The target is the bacterial UPF0301 protein CBD21_02925.

Target sequence: MKNLSNSFLINMPHLNHDPIFGQSLIYICEHNKEGTMGLIINKPLKGNQNQDILKDFGLQNINENYNVYYGGPVSPEKGFILHDCSYKKNETMIIENTAGLSYSKDIINDIKSGNGPNQFRLIMGYSGWDAGQLEQELDNGDWIIMPSSKDLIFSKTHKDKWKIAISNFDVNFNKISGQSGLA

Starting minibinder sequence: SVLRPVPLAKGYWVVGNYERYDDGSEELLGIFVTDNIDVYAYIDKDGKVIFGDKEAIKKAKEFTKEAVEEYKGKDEELAKLAELALEILNKVQ

In silico complex, binder last:
Amino acid sequence: MKNLSNSFLINMPHLNHDPIFGQSLIYICEHNKEGTMGLIINKPLKGNQNQDILKDFGLQNINENYNVYYGGPVSPEKGFILHDCSYKKNETMIIENTAGLSYSKDIINDIKSGNGPNQFRLIMGYSGWDAGQLEQELDNGDWIIMPSSKDLIFSKTHKDKWKIAISNFDVNFNKISGQSGLA
Amino acid sequence: SVLRPVPLAKGYWVVGNYERYDDGSEELLGIFVTDNIDVYAYIDKDGKVIFGDKEAIKKAKEFTKEAVEEYKGKDEELAKLAELALEILNKVQ
């Protein structure tokens, strides 16, 4: 089985109405024999709760346009920092040369003191698949796999990420299908 | 975990977040308030708002009350799920 870490999952249209995963762009952080962990990266939390959550983490003085994201239904009370590769600690999960995932007080303290990553997103909860579950869902046609993009992970176009990913998929599919003469 | 959604008015959903144990039993850990695009809140089994938009929670409570009455006699599974979600929503301070 190919390792899907550092890939995007995009829900297929029949899941568009799923109340949790509909219109979701998921970044796969870990994929192995024991299962898969990913983060929804296109669903910012609504309302003024961003500021309250940031305050609870001690990040209340960070840019007020900063959004906190919903990462998935597992452990929704836990916060994770998805960040660029300008930052690394012993506990950081390194995802190729694209991103790091950290969740300790160390990264929070480093952000507060100006020694944190150049780009980061606070994400509440995560998406999890048991061993074999993602593969079954892929076989069922629930998801499209595509390469990840640093620009899309850390883009400030928050909600538009899903539409952008779908548009890029449609453009690449049209090029492959060869309306100009390949098919 | 197991997610059990209940459709509400105005495109809202309340989604039960259940833990399934090895013996086959299930425990309701909390609920999400969502629509097809956004997640508005998560409230744990004790009524603590882990995160959430205060107005969306108020709407979800109203819509869940309506859903309980709408599903009674039509879809008893959805009515039961709505009742469990309403119990949590009623605990919110």

All structures and outcomes here come from computational prediction rather than measurement, and real binding may differ.

## Mutant 1: Val15Ala

When Val15Ala goes into the starting binder, predicted affinity for the target falls. Val15, on the binder's second strand, rests against Pro19 and Ile20 in a target loop, whereas alanine keeps no steady contact. The salt bridge from binder Asp38 to target Lys159 also disappears. A lone methyl group is probably too short to cover these two nonpolar residues. The starting design remains the baseline.

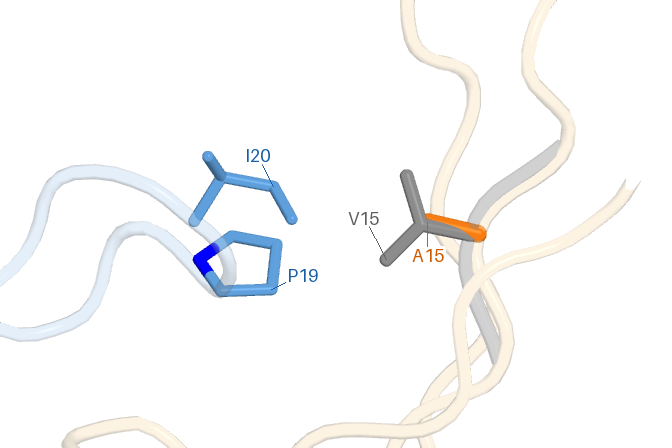
Val15Ala beside target Pro19 and Ile20, with the old side chain in gray, the new one in orange and target residues in blue. Dashes in these pictures mark polar contacts in a single prediction; the discussion ignores those that don't recur across predictions.

## Mutant 2: Ile37Asn and Gly52Thr

For Ile37Asn with Gly52Thr, predicted affinity is sharply up. In a binder loop, Ile37 only grazes target Gln23 and Lys43, while asparagine makes a backbone hydrogen bond to Lys43. On the fifth strand, Thr52 packs against target Gln49, replacing the glycine's backbone hydrogen bond to that residue. Binder Asp38 loses its salt bridge to target Lys159, and binder Phe51 loses contact with target Met124.

A polar residue plausibly suits the surroundings of position 37 better than isoleucine does, but the gain cannot be assigned to either substitution alone. Both are carried forward as the new baseline.

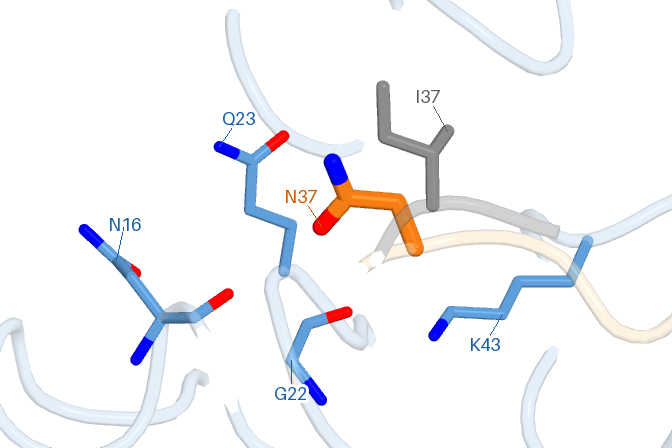
Ile37Asn with target Asn16, Gly22, Gln23 and Lys43.

## Mutant 3: Asn37Arg

Asn37Arg, placed in the baseline, shifts predicted binding strongly for the worse. The backbone hydrogen bond to target Lys43 survives, and binder Asn36 gains one to the backbone of target Asn16, although binder Thr52 comes off target Gln49. Keeping the Lys43 bond is evidently not enough. A long, positively charged side chain may be unwelcome so near a lysine. Asn37 stays.

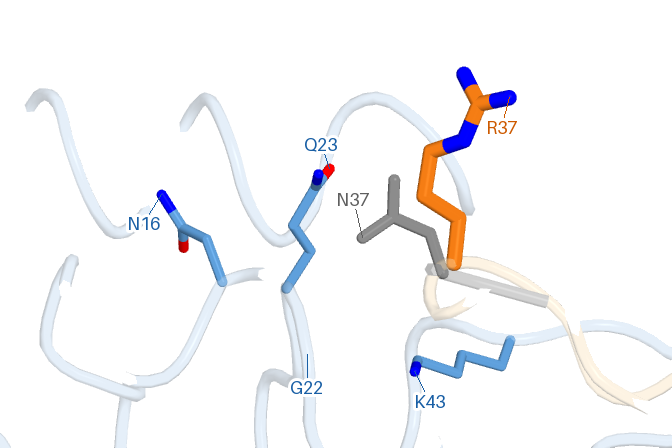
Asn37Arg with target Asn16, Gly22, Gln23 and Lys43.

## Mutant 4: Ser1Ile and Phe32Met

With Ser1Ile and Phe32Met in the binder, modelled affinity drops. At the N-terminus, serine merely brushes target Pro73 and Val74, and isoleucine settles against Val74. Phe32, on the third strand, spans target Ile20, Tyr70, Pro73 and Pro76. Methionine keeps the first two but loses both prolines, and binder Thr52 leaves target Gln49.

A flexible chain may cover this patch less well than a flat ring, though the two substitutions are not separated here. Neither is kept.

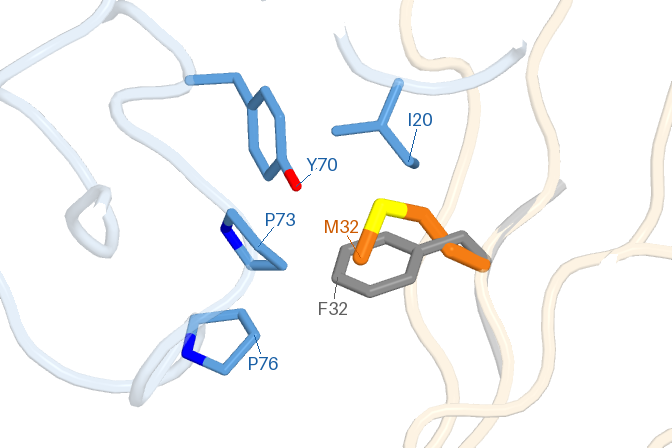
Phe32Met with target Ile20, Tyr70, Pro73 and Pro76.

## Mutant 5: Phe32Trp

For Phe32Trp, predicted affinity is far down. Tryptophan touches the same target residues as phenylalanine, namely Ile20, Tyr70, Pro73 and Pro76, so the contacts do not explain the loss. One possibility is that the larger double ring fits the site only with strain. The baseline keeps Phe32.

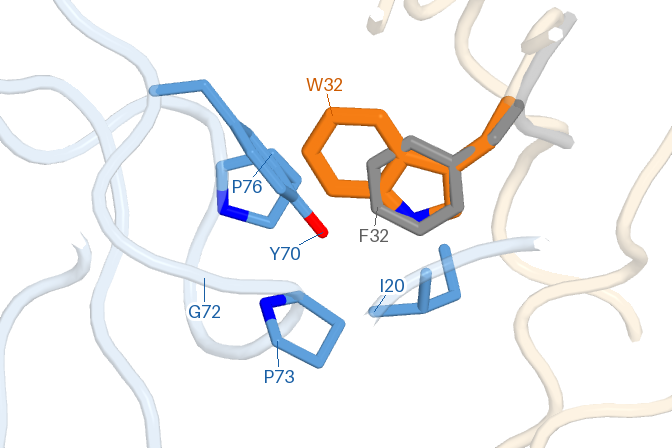
Phe32Trp with target Ile20, Tyr70, Gly72, Pro73 and Pro76.

## Mutant 6: Ser1Gly and Tyr42Gln

Adding Ser1Gly and Tyr42Gln to the baseline greatly weakens predicted binding. The mutant cannot be placed reliably on the target, so its new contacts are unknown. In the baseline, Ser1 hardly reaches target Pro73 and Val74, while Tyr42, on the fourth strand, lies against target Pro76. Aromatic rings pair well with proline, which makes the loss of tyrosine the likelier cause, though that is an inference. Both substitutions are dropped.

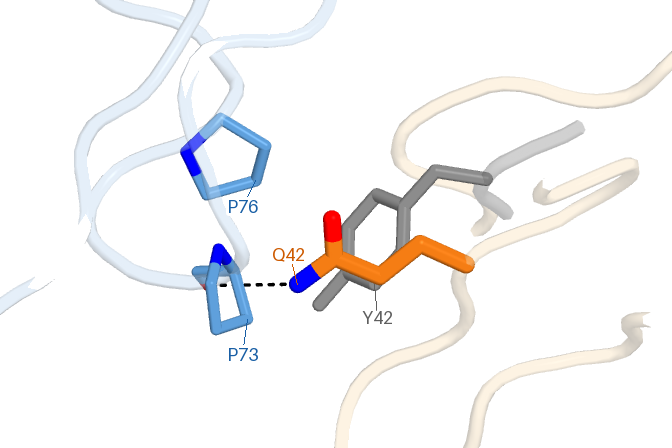
Tyr42Gln with target Pro73 and Pro76.

## Mutant 7: Asn37Tyr and Val39Tyr

When Asn37Tyr and Val39Tyr enter the binder loop together, expected affinity falls steeply. Tyr37 packs against target Gln23 in place of the backbone hydrogen bond to Lys43. Val39 touches only target Tyr70, whereas Tyr39 reaches Ile20, Lys43 and Tyr70, donates a hydrogen bond to the Ile20 backbone and forms a backbone hydrogen bond with Gln49.

The binder also shifts on the target, and its Thr52 loses target Gln49. Two bulky rings may win their contacts by displacing the rest of the interface. The baseline stands.

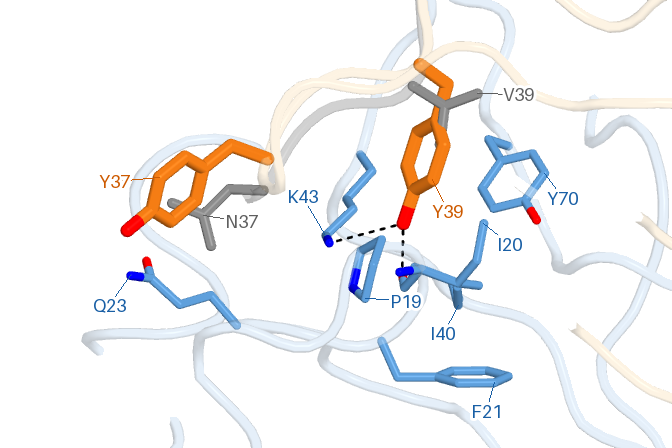
Asn37Tyr and Val39Tyr among target residues including Ile20, Gln23, Lys43 and Tyr70.

## Mutant 8: Phe32Trp and Phe51Ile

For Phe32Trp with Phe51Ile, computed affinity is down by a wide margin, and no dependable bound arrangement emerges. In the baseline, Phe32 covers target Ile20, Tyr70, Pro73 and Pro76, and Phe51, on the fifth strand, meets target Leu45. Phe32Trp is already very costly alone, so this mutant says little about isoleucine at position 51. Both phenylalanines stay.

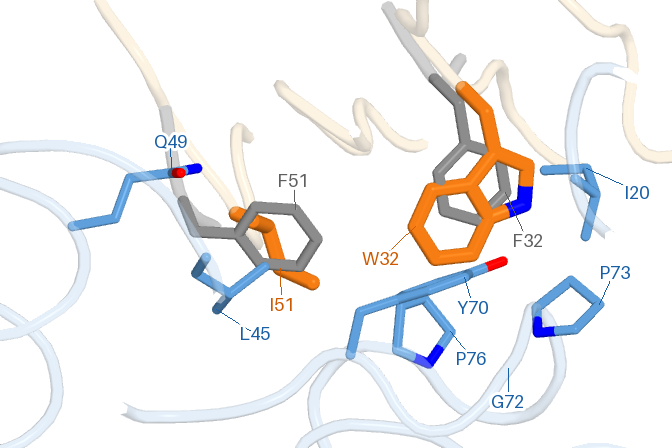
Phe32Trp and Phe51Ile among target residues including Ile20, Leu45, Tyr70, Pro73 and Pro76.

## Mutant 9: Asn37Ser

Asn37Ser, introduced into the baseline, moves predicted binding unfavorably. The backbone hydrogen bond to target Lys43 is lost, leaving only glancing contact with target Gly22, Gln23, Lys43 and Lys159. Polarity alone does not seem sufficient, and serine may be too short to hold this loop against the target. Asn37 is retained.

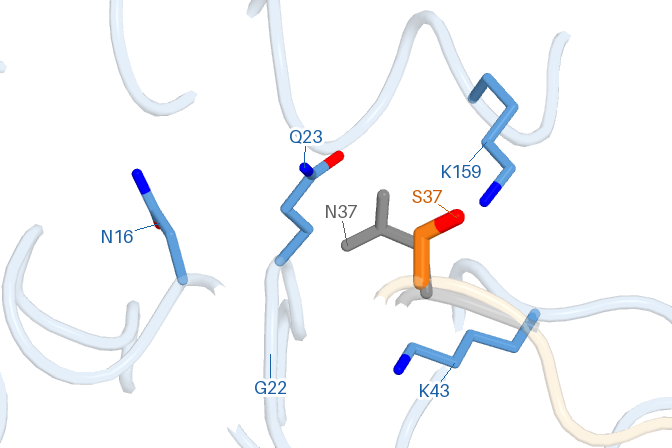
Asn37Ser with target Asn16, Gly22, Gln23, Lys43 and Lys159.

## Mutant 10: Asp53Thr

With Asp53Thr in the binder, predicted affinity holds about level. Position 53 lies in the loop after the fifth strand, and both side chains rest against target Lys46. The aspartate makes no salt bridge there, which may be why removing its charge matters so little. Without a clear gain, the baseline keeps Asp53.

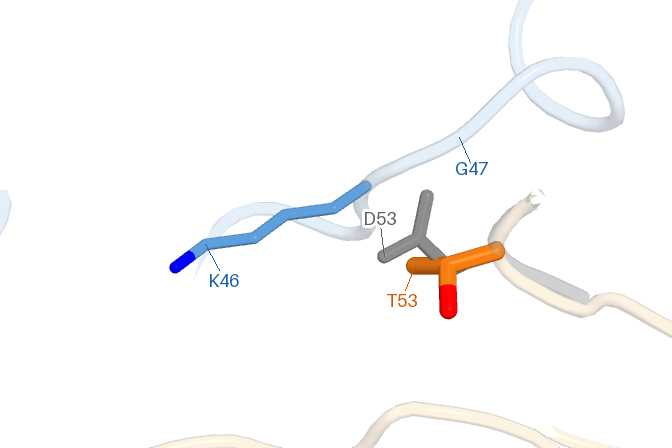
Asp53Thr with target Lys46 and Gly47.

## Mutant 11: Phe32Glu and Val39Arg

For Phe32Glu with Val39Arg, modelled affinity is sharply down. Glu32 keeps target Ile20 and Tyr70 and adds a hydrogen bond to Tyr70, but gives up Pro73 and Pro76. Arg39 retains the valine's contact with target Tyr70 and reaches Leu45, while bringing its positive charge close to target Lys43. Elsewhere, binder Ile50 gains target Pro76 and binder Thr52 loses target Gln49.

Burying a carboxylate in a largely nonpolar patch and crowding like charges could each be costly. Neither substitution is carried forward.

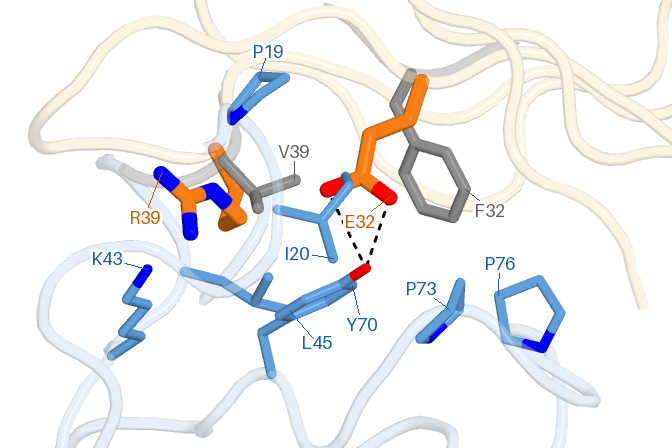
Phe32Glu and Val39Arg among target residues including Ile20, Lys43, Leu45, Tyr70, Pro73 and Pro76.

## Mutant 12: Thr52Leu and Asp53Tyr

Placing Thr52Leu and Asp53Tyr in the baseline leaves predicted binding much poorer. The mutant's position on the target is too uncertain for contacts to be read. In the baseline, Thr52 sits against target Gln49 and Asp53 against target Lys46. Two larger, more hydrophobic side chains may fit badly along this polar edge, but their separate effects are unknown. The baseline is unchanged.

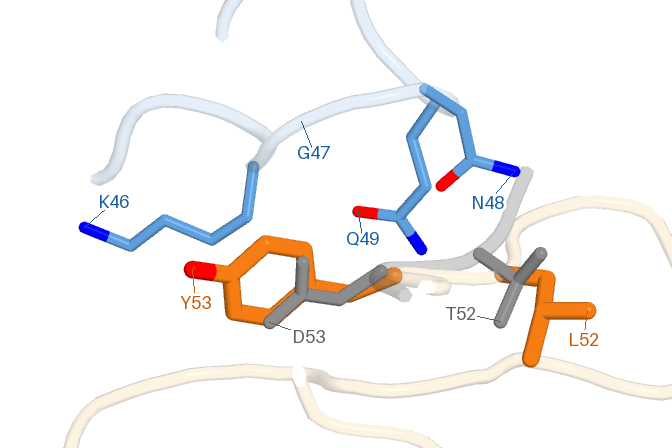
Thr52Leu and Asp53Tyr with target Lys46, Gly47, Asn48 and Gln49.

## Mutant 13: Val15Met and Phe51Met

When Val15Met and Phe51Met go into the binder, expected affinity drops heavily, with no trustworthy model of the complex. The baseline has Val15 against target Pro19 and Phe51 against target Leu45. Methionine preserves hydrophobic character at both sites, so the loss may reflect shape, as a compact branch and a rigid ring both become flexible chains. Neither is adopted.

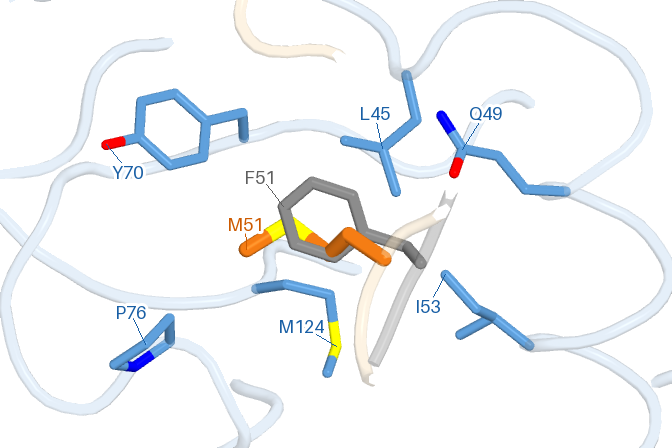
Phe51Met among target residues including Leu45, Ile53, Tyr70 and Met124.

## Mutant 14: Asn37Asp

For Asn37Asp, predicted affinity is essentially flat. Aspartate loses the backbone hydrogen bond to target Lys43 and only skims target Gln23, Lys43 and Lys159, but neighboring binder Asp38 regains its salt bridge to Lys159. These changes may offset each other. Set beside arginine and serine, the result suggests that this lysine-flanked site prefers a side chain of asparagine's size without positive charge. Asn37 remains in the baseline.

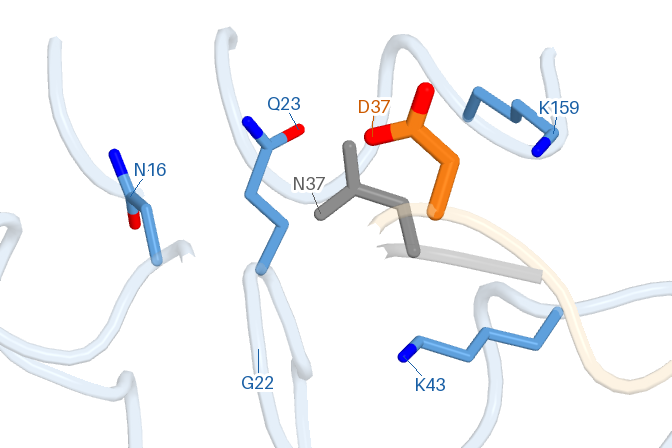
Asn37Asp with target Asn16, Gly22, Gln23, Lys43 and Lys159.

## Mutant 15: Leu3Phe and Pro5Tyr

Leu3Phe and Pro5Tyr, set into the baseline's first strand, shift computed binding strongly downward. Leu3 touches target Ile20 and Pro73, while phenylalanine keeps only Pro73. Pro5 lies against target Pro19, and tyrosine adds packing on Ile20 and a hydrogen bond to Asp18. These contacts do not account for so large a loss. Losing proline's rigidity or crowding the strand with rings might contribute. Both are discarded.

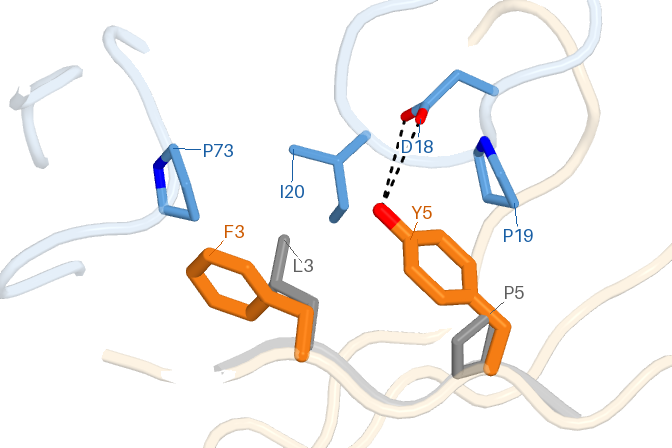
Leu3Phe and Pro5Tyr with target Asp18, Pro19, Ile20 and Pro73.

## Mutant 16: Phe32His

With Phe32His in the binder, predicted affinity rises. Histidine still packs against target Ile20, Tyr70 and Pro73, gives up Pro76, and adds a hydrogen bond to Tyr70. Binder Asp38 recovers its salt bridge to target Lys159, while binder Thr52 loses target Gln49.

Histidine seems to combine a compact, flat ring with a polar partner for the tyrosine, without needing to carry a charge. Methionine, tryptophan and glutamate each lack part of that combination. This mutant becomes the baseline.

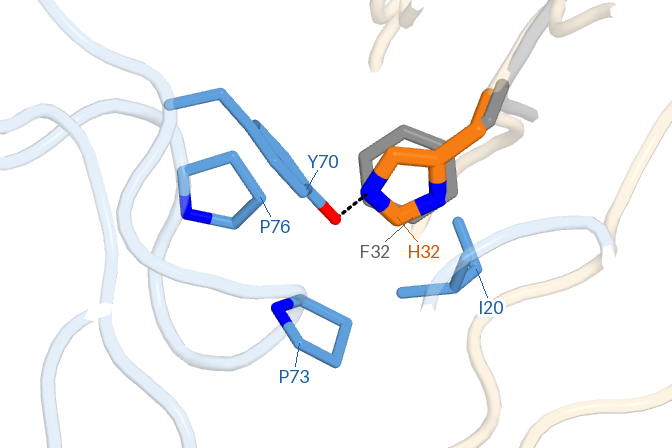
Phe32His with target Ile20, Tyr70, Pro73 and Pro76.

## Mutant 17: His32Asp and Glu83Lys

For His32Asp with Glu83Lys, predicted affinity is far down. Asp32 keeps the hydrogen bond to target Tyr70 and contact with Ile20, but no longer packs on Tyr70 or Pro73. The salt bridge from binder Asp38 to target Lys159 also goes. Position 83, in the binder's second helix, has no steady target contact with either side chain, although its charge reversal could act indirectly.

As with glutamate, the hydrogen bond apparently cannot stand in for a ring at position 32. The baseline keeps His32 and Glu83.

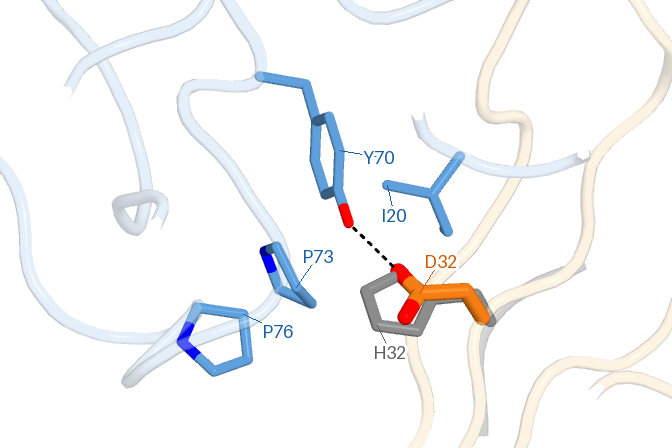
His32Asp with target Ile20, Tyr70, Pro73 and Pro76.

## Mutant 18: Leu3Val and Val15Met

Leu3Val and Val15Met, added to the baseline, greatly reduce modelled binding. Both positions keep their target partners: Ile20 and Pro73 for residue 3, and Pro19 and Ile20 for residue 15. Elsewhere, binder His32 loses target Ile20, and binder Asp38 loses its salt bridge to target Lys159. Binder Asn37 regains its backbone hydrogen bond to target Lys43, and binder Asp53 returns to target Lys46.

Shortening one side chain and lengthening the other may disturb the shared packing around target Ile20, though the contacts give only a partial explanation. Neither substitution is kept.

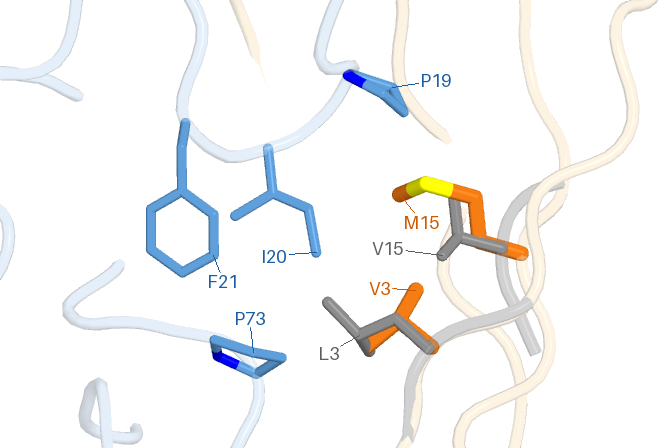
Leu3Val and Val15Met with target Pro19, Ile20, Phe21 and Pro73.

## Final design and target preferences

The best design overall is mutant 16, which carries Phe32His, Ile37Asn and Gly52Thr. It is predicted to bind far better than the start, and its interface is modelled with confidence.

Final sequence: SVLRPVPLAKGYWVVGNYERYDDGSEELLGIHVTDNNDVYAYIDKDGKVIFTDKEAIKKAKEFTKEAVEEYKGKDEELAKLAELALEILNKVQ

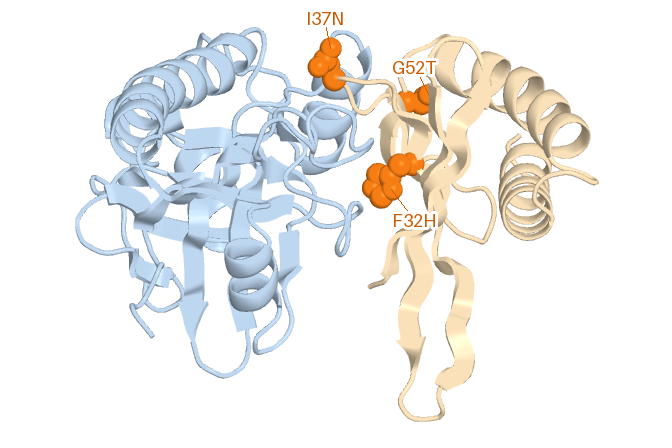
The whole final complex, with the target in pale blue, the binder in pale orange and side chains that differ from the start as orange spheres.

The predictions favor closely fitted nonpolar cover for target Pro19, Ile20 and Pro73, supplied by binder Leu3, Trp13 and Val15. Binder Thr34 and Asn17 add hydrogen bonds to the target backbone at Pro19 and Pro73, respectively. At binder position 32, they favor a compact ring, with histidine best because, it seems, it both packs against and hydrogen-bonds to target Tyr70.

Further along the binder, Val39 meets target Tyr70, Tyr42 covers Pro76, Ile50 touches Glu77, and Phe51 spans Leu45, Ile53 and Tyr70. The predictions support keeping Val39 small and positions 42 and 51 aromatic, although these were changed only in paired substitutions.

Near the target's lysines, neutral polar or acidic residues are favored. Binder Asp38 forms salt bridges with target Lys46 and Lys159, and binder Tyr40 makes a backbone hydrogen bond to target Gln49. Asparagine or aspartate suits binder position 37, and aspartate or threonine suits 53. Asn37 and Thr52 arrive together with the large predicted gain, yet neither holds a steady contact in the final model, so their benefit may be indirect.

The predictions disfavor alanine at binder position 15, tryptophan at 32, and arginine or serine at 37. Paired substitutions also argue, less firmly, against methionine at 15, acids at 32, positive charge at 39, and added bulk in the first strand or at 37, 39, 52 and 53. Overall, they favor side chains of matching size and polarity over those that simply touch more of the target.